# Side-chain preferences of a minibinder against a siderophore-interacting protein domain

The target was the siderophore-interacting protein C-terminal domain-containing protein from the Terrabacteria group.

Target sequence: MAPSRQQPSDRVLIAGAVEDLPEIHRLLEDLPETAYGQVFVEVALEEQVRILPAPPNVTVSWLVRSERPSDVPSLCFADHGEALAAAVLAWTAEWCLADSEPTTSVWIGCSDSPWIDQTRAAVQVELTAAGQDVQVEFGG

Starting minibinder sequence: MSVEEFAARLGPGGAKVFQLALRFYERKPGDPRAAAEEFRKWFDPADRERHERRLEEMAEFFEELRRR

A model of the two together, with the target as the first chain:
Amino acid sequence: MAPSRQQPSDRVLIAGAVEDLPEIHRLLEDLPETAYGQVFVEVALEEQVRILPAPPNVTVSWLVRSERPSDVPSLCFADHGEALAAAVLAWTAEWCLADSEPTTSVWIGCSDSPWIDQTRAAVQVELTAAGQDVQVEFGG
Amino acid sequence: MSVEEFAARLGPGGAKVFQLALRFYERKPGDPRAAAEEFRKWFDPADRERHERRLEEMAEFFEELRRR
């Protein structure tokens, strides 16, 4: 079944926390080899980093909360979802400069994080304003 | 028991988690129960279950330190 060739937008943004890894694995397995873009995985501790197979042009970045400061003064280290939110927003700002051409498929897990709730809304606004046909899915 | 001896009892991965817990304890040295609870909350539920035993042992250790 190939009702239409997707516009040459194999661009993906996949973002989640350690609890999202099973779903992230499945999402990556379903990607074509031509997929490109970014995966962000937030973990509390360095020991939770692992090998995550992905297409060759999909970059996987691990965000270790224990290695990052928090904007919350009472916390010693980044809050749950805080580092992930910052990374997603920065990526969106950098990669949504050009108009129209690629449609980005966006999947954002880490549900239950107020940081991520705000981020999901901001990503939808930013991608829509950039003229992208956004397919944002929320995990959880 | 010394801080070093306690950290050794937690095992290789436990010592790393303990160093993080000390940062929380240093912020609230007069209230180790509150510090332990803030560290526990810092883990989300999924991560917290992974480290549950270590977190309980650390809370007990900080209470013992305060009693000295």
């Amino acid at each position: 079944m190939a009702p239409s060739r997707q516009q040459p937008s194999d661009r993906v943004l996949i973002a989640g926390a350690v609890e999202d890894l099973p779903e992230i694995h499945r999402l990556l397995e379903d990607l074509p080899e031509t997929a490109y873009g970014q995966v962000f995985v937030e973990v509390a501790l360095e020991e939770q980093v692992r090998i995550l197979p992905a297409p060759p042009n999909v970059t996987v970045s691990w965000l270790v909360r224990s290695e990052r400061p928090s904007d919350v003064p009472s916390l010693c280290f980044a809050d749950h979802g805080e580092a992930l939110a910052a990374a997603v927003l920065a990526w969106t700002a950098e990669w949504c400069l050009a108009d129209s051409e690629p449609t980005t498929s966006v999947w954002i897990g880490c549900s239950d994080s107020p940081w991520i709730d705000q981020t999901r809304a901001a990503v939808q606004v930013e991608l829509t304003a950039a003229g992208q046909d956004v397919q944002v899915e929320f995990g959880g | 028991m010394s801080v070093e001896e306690f950290a050794a009892r937690l095992g290789p991965g436990g010592a790393k988690v303990f160093q993080l817990a000390l940062r929380f304890y240093e912020r609230k040295p007069g209230d180790p129960r509150a510090a332990a609870e803030e560290f526990r909350k810092w883990f989300d539920p999924a991560d917290r279950e992974r480290h549950e035993r270590r977190l309980e042992e650390m809370a007990e250790f900080f209470e013992e330190l305060r009693r000295r």

All structures and effects on binding described here were predicted by computer, and none was measured in a laboratory.

## The third helix and the turn beyond it

The first candidate carried K41E, in the binder's third helix, where the lysine had no lasting contact with the target. Predicted affinity was higher, and this candidate became the incumbent, the design on which subsequent mutations were made. The glutamate also stayed clear of the target, although binder R27 now rested against target S74. The contacts did not clearly explain the gain.

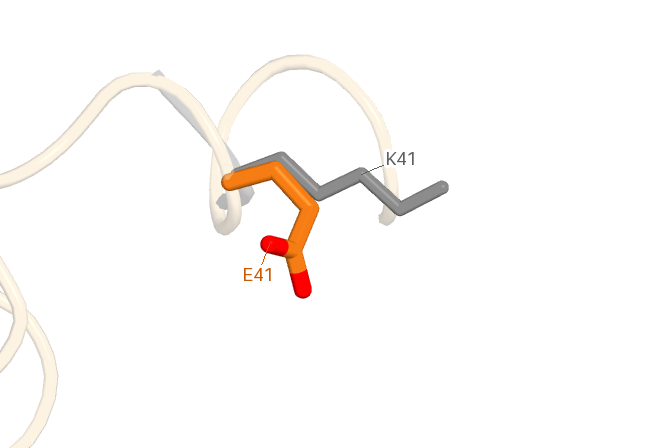
K41E, with the old side chain gray and the new one orange; target residues, blue in close-ups, are too distant to appear here. In every panel, a dashed line is a polar contact in that particular model; the text follows the consensus of the predictions, so the two can differ.

P45R replaced the proline at the start of the binder's fourth helix, which had no consistent target partner. The predicted effect was strongly negative, and the binder could no longer be placed with confidence. Proline restricts the backbone, so its loss may have loosened the turn leading into this helix.

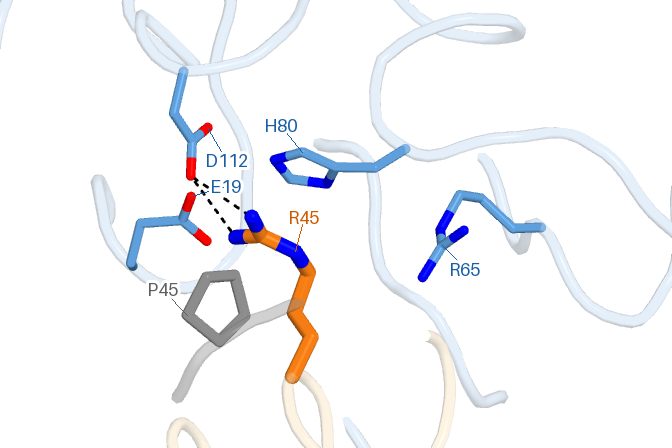
P45R with target E19, R65, H80 and D112.

W42Y altered a third-helix tryptophan that lay against target A44, R65, S66 and F77. Its backbone hydrogen-bonded to target R65, and it also bonded to the backbone of target F77 and A78. The modelled interface deteriorated sharply, leaving no reliable binding arrangement. Tyrosine is aromatic, but probably could not reproduce the breadth and hydrogen-bonding geometry of the indole.

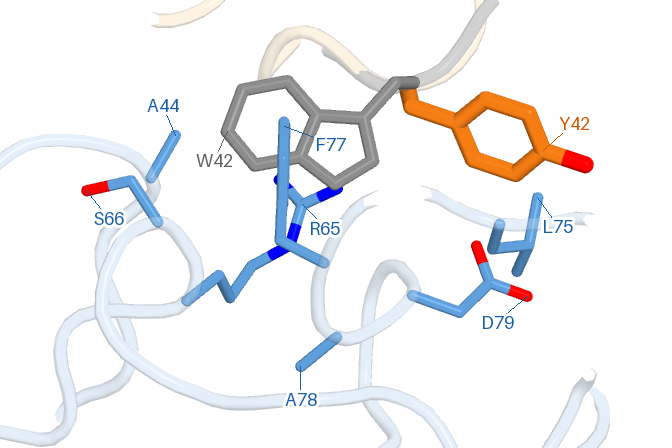
W42Y among target residues including A44, R65, S66, F77 and A78.

## The second helix and the aromatic pair at positions 42 and 43

K16R exchanged one basic residue for another in the binder's second helix, where the lysine grazed target E46. Predicted affinity was essentially unchanged, and the incumbent was retained. The arginine brushed target E47 instead, suggesting that either long, positive side chain could sit at this acidic edge.

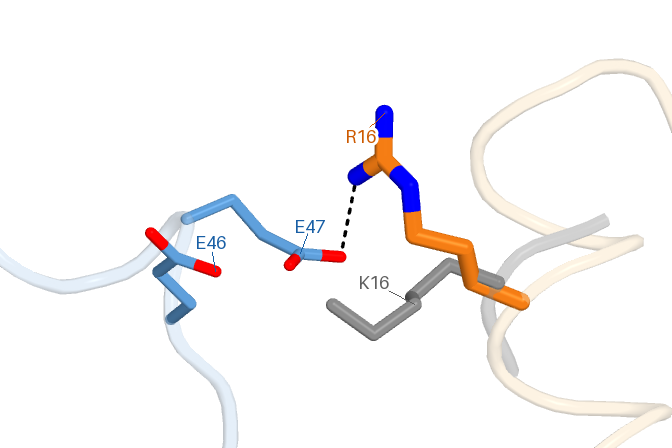
K16R beside target E46 and E47.

F43K introduced a charge into the loop after the binder's third helix, where phenylalanine made glancing contact with target L45 and R65. The candidate was predicted to bind far more weakly, and its position on the target was uncertain. Lysine was plausibly a poor neighbour for both the nonpolar leucine and the positive arginine.

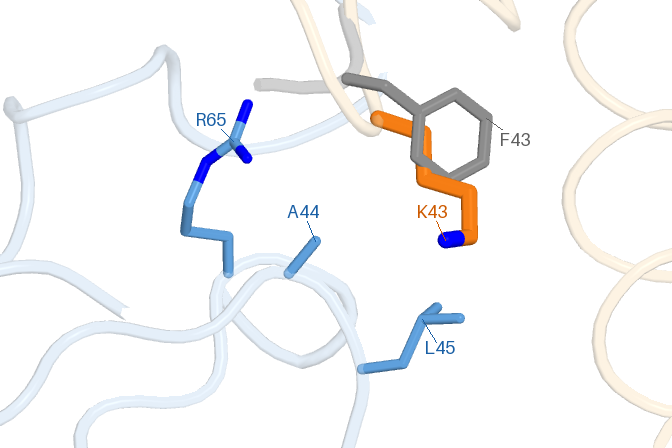
F43K with target A44, L45 and R65.

In the second helix, R23F replaced an arginine that rested on target C76 and F77. The modelled interaction became much weaker, with no trustworthy complex from which to read new contacts. The long, flexible arginine may have followed this target loop in a way that a rigid ring could not.

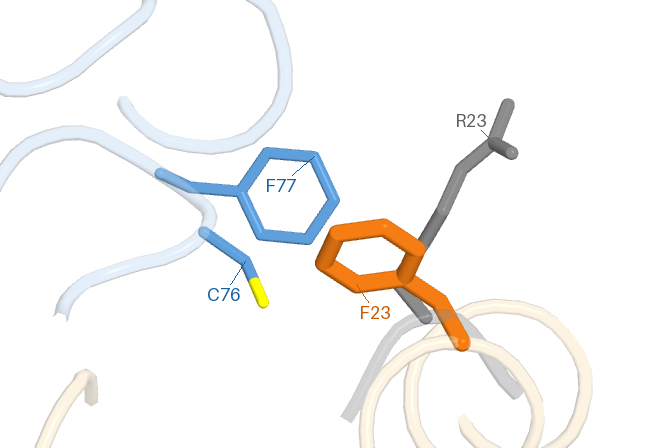
R23F laid onto the earlier design's pose, with target C76 and F77.

W42K put lysine in place of the tryptophan that spanned target A44, R65, S66 and F77 and bonded to the target backbone. Predicted affinity was far lower, and no dependable placement emerged. A narrow, charged chain presumably lacked the flat surface needed to bridge these target loops.

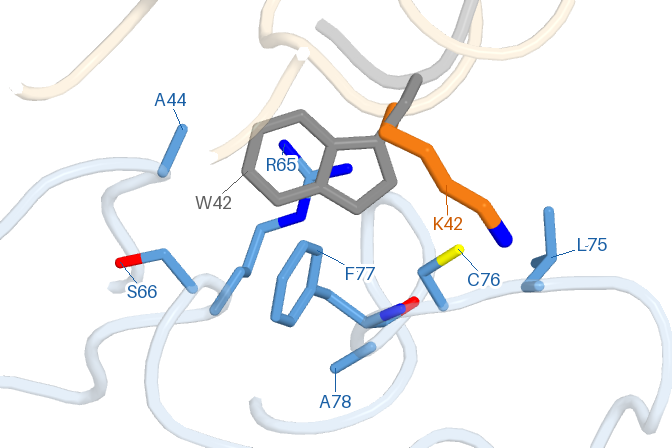
W42K superimposed on the earlier design's pose, with target residues including A44, R65, S66 and F77.

W42F placed phenylalanine at the same binder position, where tryptophan had supplied both packing and hydrogen bonds around target F77 and A78. The predicted effect was strongly negative, and the binding geometry was unresolved. Together with the tyrosine and lysine variants, this implied that the site required the indole's size, its ring NH, or both.

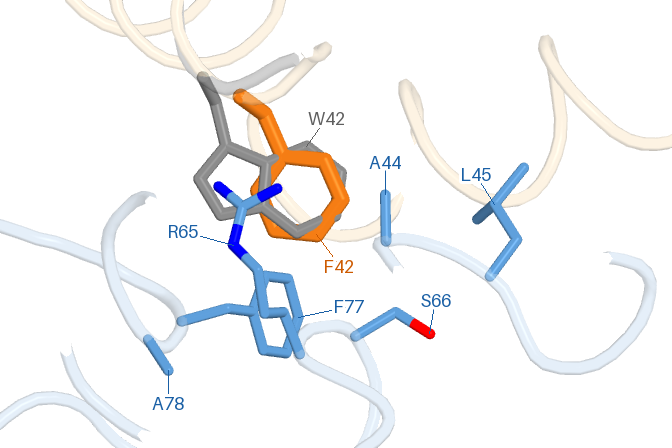
W42F with target A44, L45, R65, S66, F77 and A78.

L20F enlarged a second-helix leucine that sat against target S66 and F77. The modelled interface deteriorated severely, and the binder had no well-defined place on the target. Since both side chains are hydrophobic, shape was the likelier cause, with the ring perhaps too bulky for the space that leucine filled.

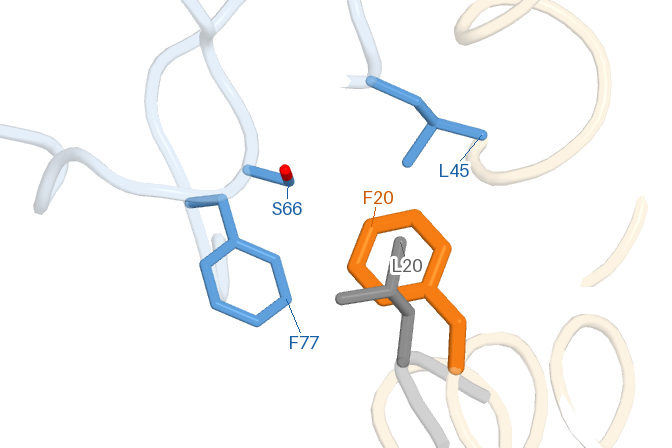
L20F near target L45, S66 and F77.

## The loop aspartate and the fourth helix

D47N removed the charge from a fourth-helix aspartate that hydrogen-bonded to target Q48. Predicted affinity was lower. The asparagine held no steady contact, and although binder F43 settled against target L45, binder D44 lost its salt bridge to target R65, its hydrogen bond to target H80 and its proximity to target E19. The bond to Q48 may therefore have helped to position the neighbouring binder loop.

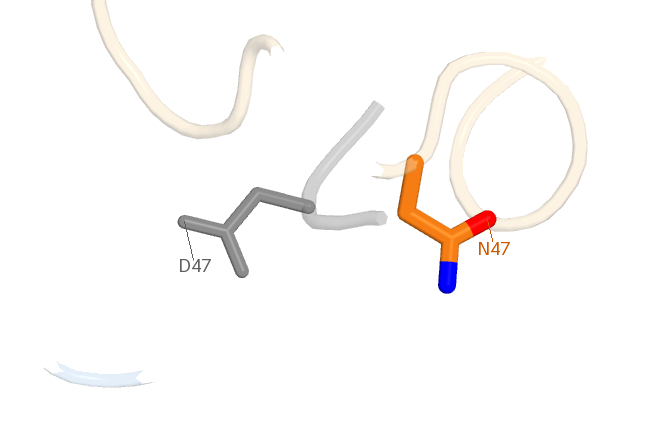
D47N with the old binder laid onto the new pose and no target residue near enough to draw.

D44H changed that loop aspartate, which formed a salt bridge with target R65, touched and hydrogen-bonded to target H80, and lay near the like charges of target E19 and E42. This candidate was predicted to bind much more weakly and could not be positioned reliably. Losing the salt bridge, or accommodating a ring, probably outweighed any relief from repulsion.

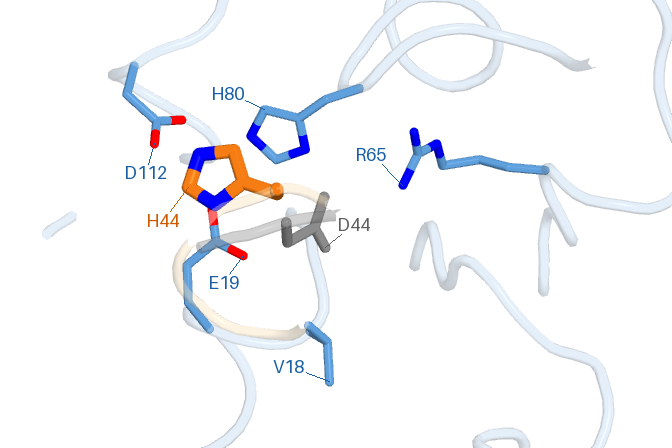
D44H overlaid on the earlier design's pose, with target V18, E19, R65, H80 and D112.

R50N shortened a fourth-helix arginine that only skimmed target Q48. The predicted effect was about neutral, so the mutation was not carried forward. Asparagine made no persistent contact, while binder W42 and F43 both gained packing against target L45. The arginine apparently contributed little in this background.

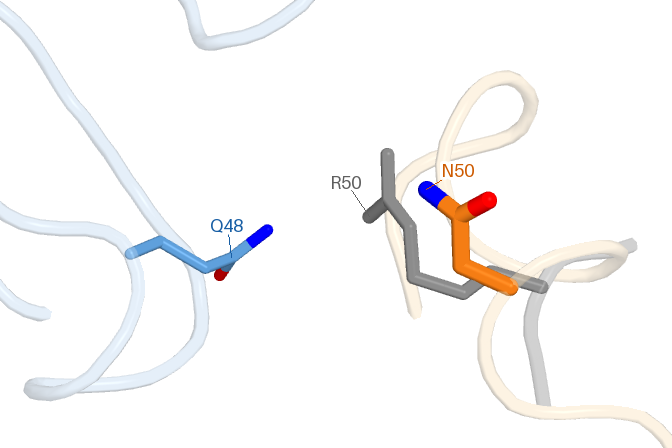
R50N beside target Q48.

D47Q substituted a longer, neutral amide for the binder aspartate bonded to target Q48. The modelled interaction became weaker. Glutamine kept only a marginal contact with Q48, so both amides tried here had lost the hydrogen bond. A short carboxylate seemed the better acceptor at this position.

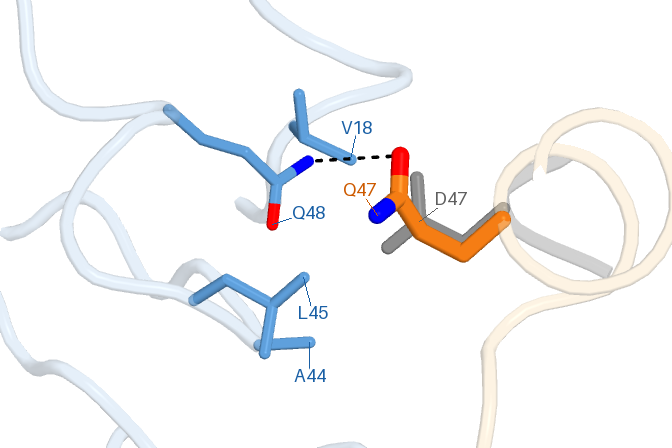
D47Q with target V18, A44, L45 and Q48.

## The contacts flanking the tryptophan

K16S placed a small hydroxyl side chain where the second-helix lysine had lightly touched target E46. Predicted affinity was lower. The binder adopted a different pose, in which serine hydrogen-bonded to target Q38 and W91 and lay against target W95. Given that arginine had been tolerated, a long, positive residue may have helped to favor the original site, though the changed pose made a local explanation uncertain.

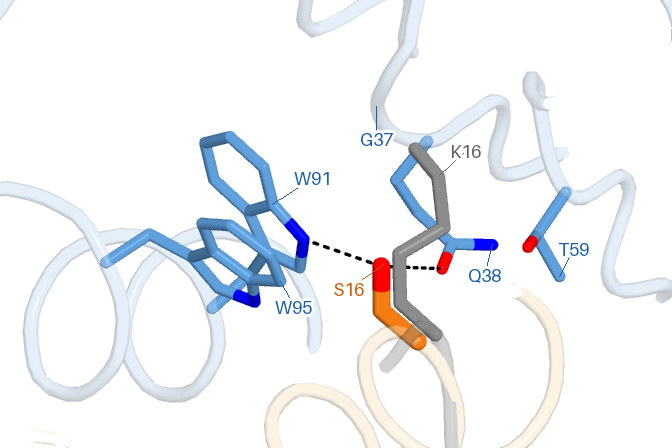
K16S with the old binder laid onto the new pose, showing target G37, Q38, T59, W91 and W95.

R23E reversed the charge of the binder arginine lying across target C76 and F77. The modelled interface deteriorated greatly, and no credible arrangement remained. As neither an aromatic nor an acidic replacement had served, arginine's reach, its positive charge, or both probably mattered.

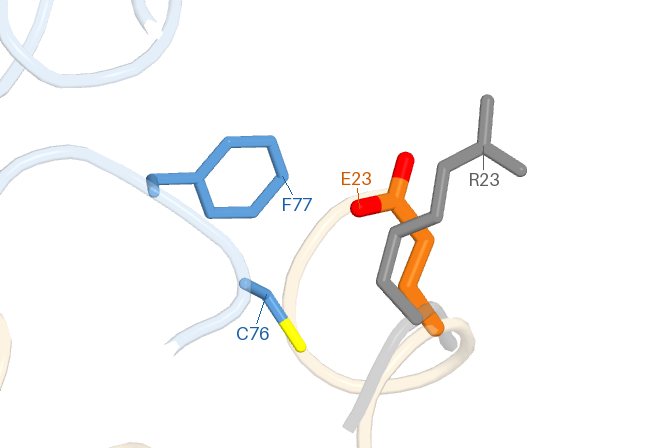
R23E placed on the earlier design's pose, with target C76 and F77.

F43L put a smaller, aliphatic residue in the binder loop, where phenylalanine had only brushed target L45 and R65. The candidate was predicted to bind far more tightly and became the incumbent, now carrying K41E and F43L. The leucine packed against target L45, as did binder W42. Binder D44 left target H80 to rest on target A44 and hydrogen-bond to its backbone. A compact, nonpolar side chain probably let the whole loop seat more closely than either the ring or the charged lysine had allowed.

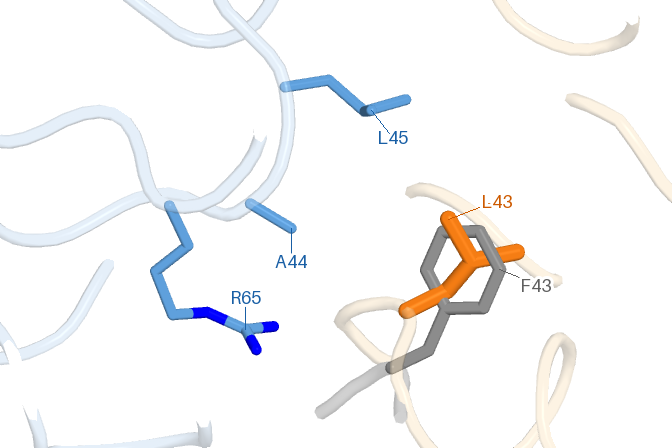
F43L with target A44, L45 and R65.

F24S, made on this new incumbent, removed a second-helix ring that lay against target C76 and F77. The predicted effect was strongly negative, and the binder's placement became uncertain. Serine was presumably too small and polar to cover this hydrophobic pair.

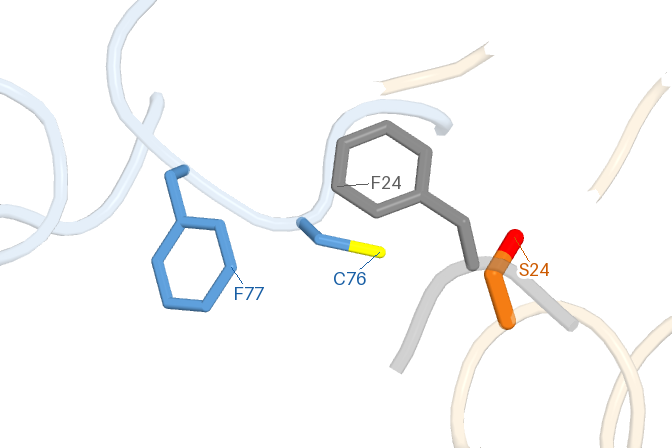
F24S laid over the earlier design's pose, with target C76 and F77.

H51I replaced a fourth-helix histidine that hydrogen-bonded to target E47. The modelled interaction became much weaker. Isoleucine found no stable target partner, the backbones of binder E41 and W42 gained hydrogen bonds to target H80, and binder D47 moved away from the like charge of target E47. These changes evidently did not compensate, suggesting that the histidine had tethered the fourth helix to the target.

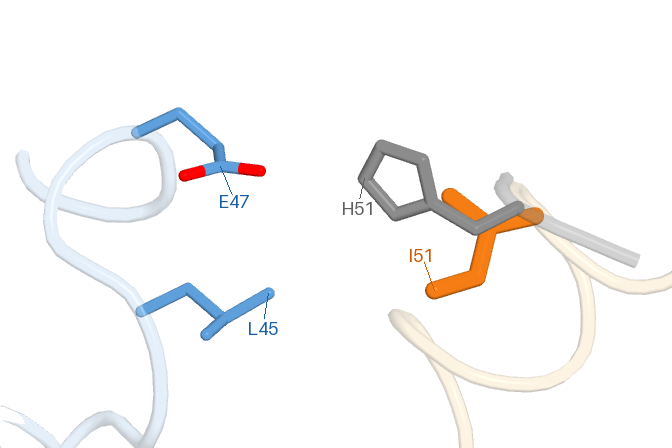
H51I near target L45 and E47.

## The interface as a whole

The best design of the series combined K41E and F43L. Its predicted affinity was far higher than that of the starting design, and its interface was modelled with confidence.

Final minibinder sequence: MSVEEFAARLGPGGAKVFQLALRFYERKPGDPRAAAEEFREWLDPADRERHERRLEEMAEFFEELRRR

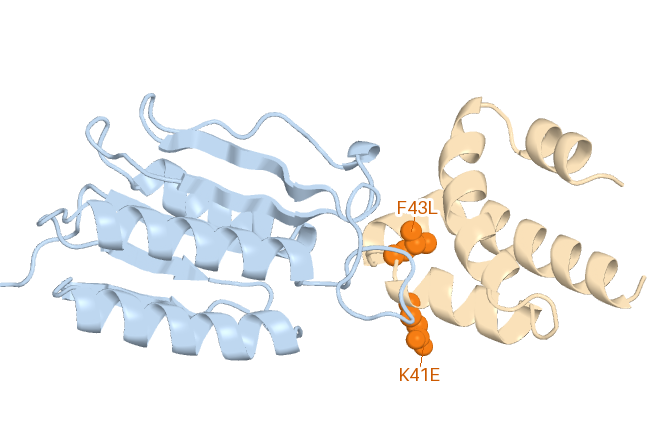
The whole final complex, with the target pale blue, the binder pale orange and the side chains changed by K41E and F43L as orange spheres.

The predictions favored a closely fitted, largely nonpolar centre. Binder position 42 needed tryptophan, which spanned target A44, L45, R65, S66 and F77 and hydrogen-bonded to R65 and the backbone of A78. From the second helix, binder L20, R23 and F24 gathered around target F77, with the latter two and binder R27 also covering target C76. Leucine was the best residue tried at binder position 43, where it met target L45.

Around this centre, the predictions favored specific polar partners: binder D44 for target R65 and the A44 backbone, binder D47 for target Q48, and binder H51 for target E47. On the binder, proline was preferred at 45, where it finally touched target E19, and a long, basic residue at 16, where lysine formed a salt bridge with target E46. Binder R50 paired with target E47 in the final model, although it had been replaceable before F43L. Glutamate was favored over lysine at binder position 41 without any direct contact.

The changes to avoid, according to the predictions, were replacing the tryptophan even with another aromatic residue, putting phenylalanine at binder position 20 or 23, making 23 acidic, and shrinking 16 or 24 to serine. Also disfavored were lysine at 43, arginine at 45, and substitutions that gave up the carboxylates at 44 and 47 or the hydrogen-bonding side chain at 51.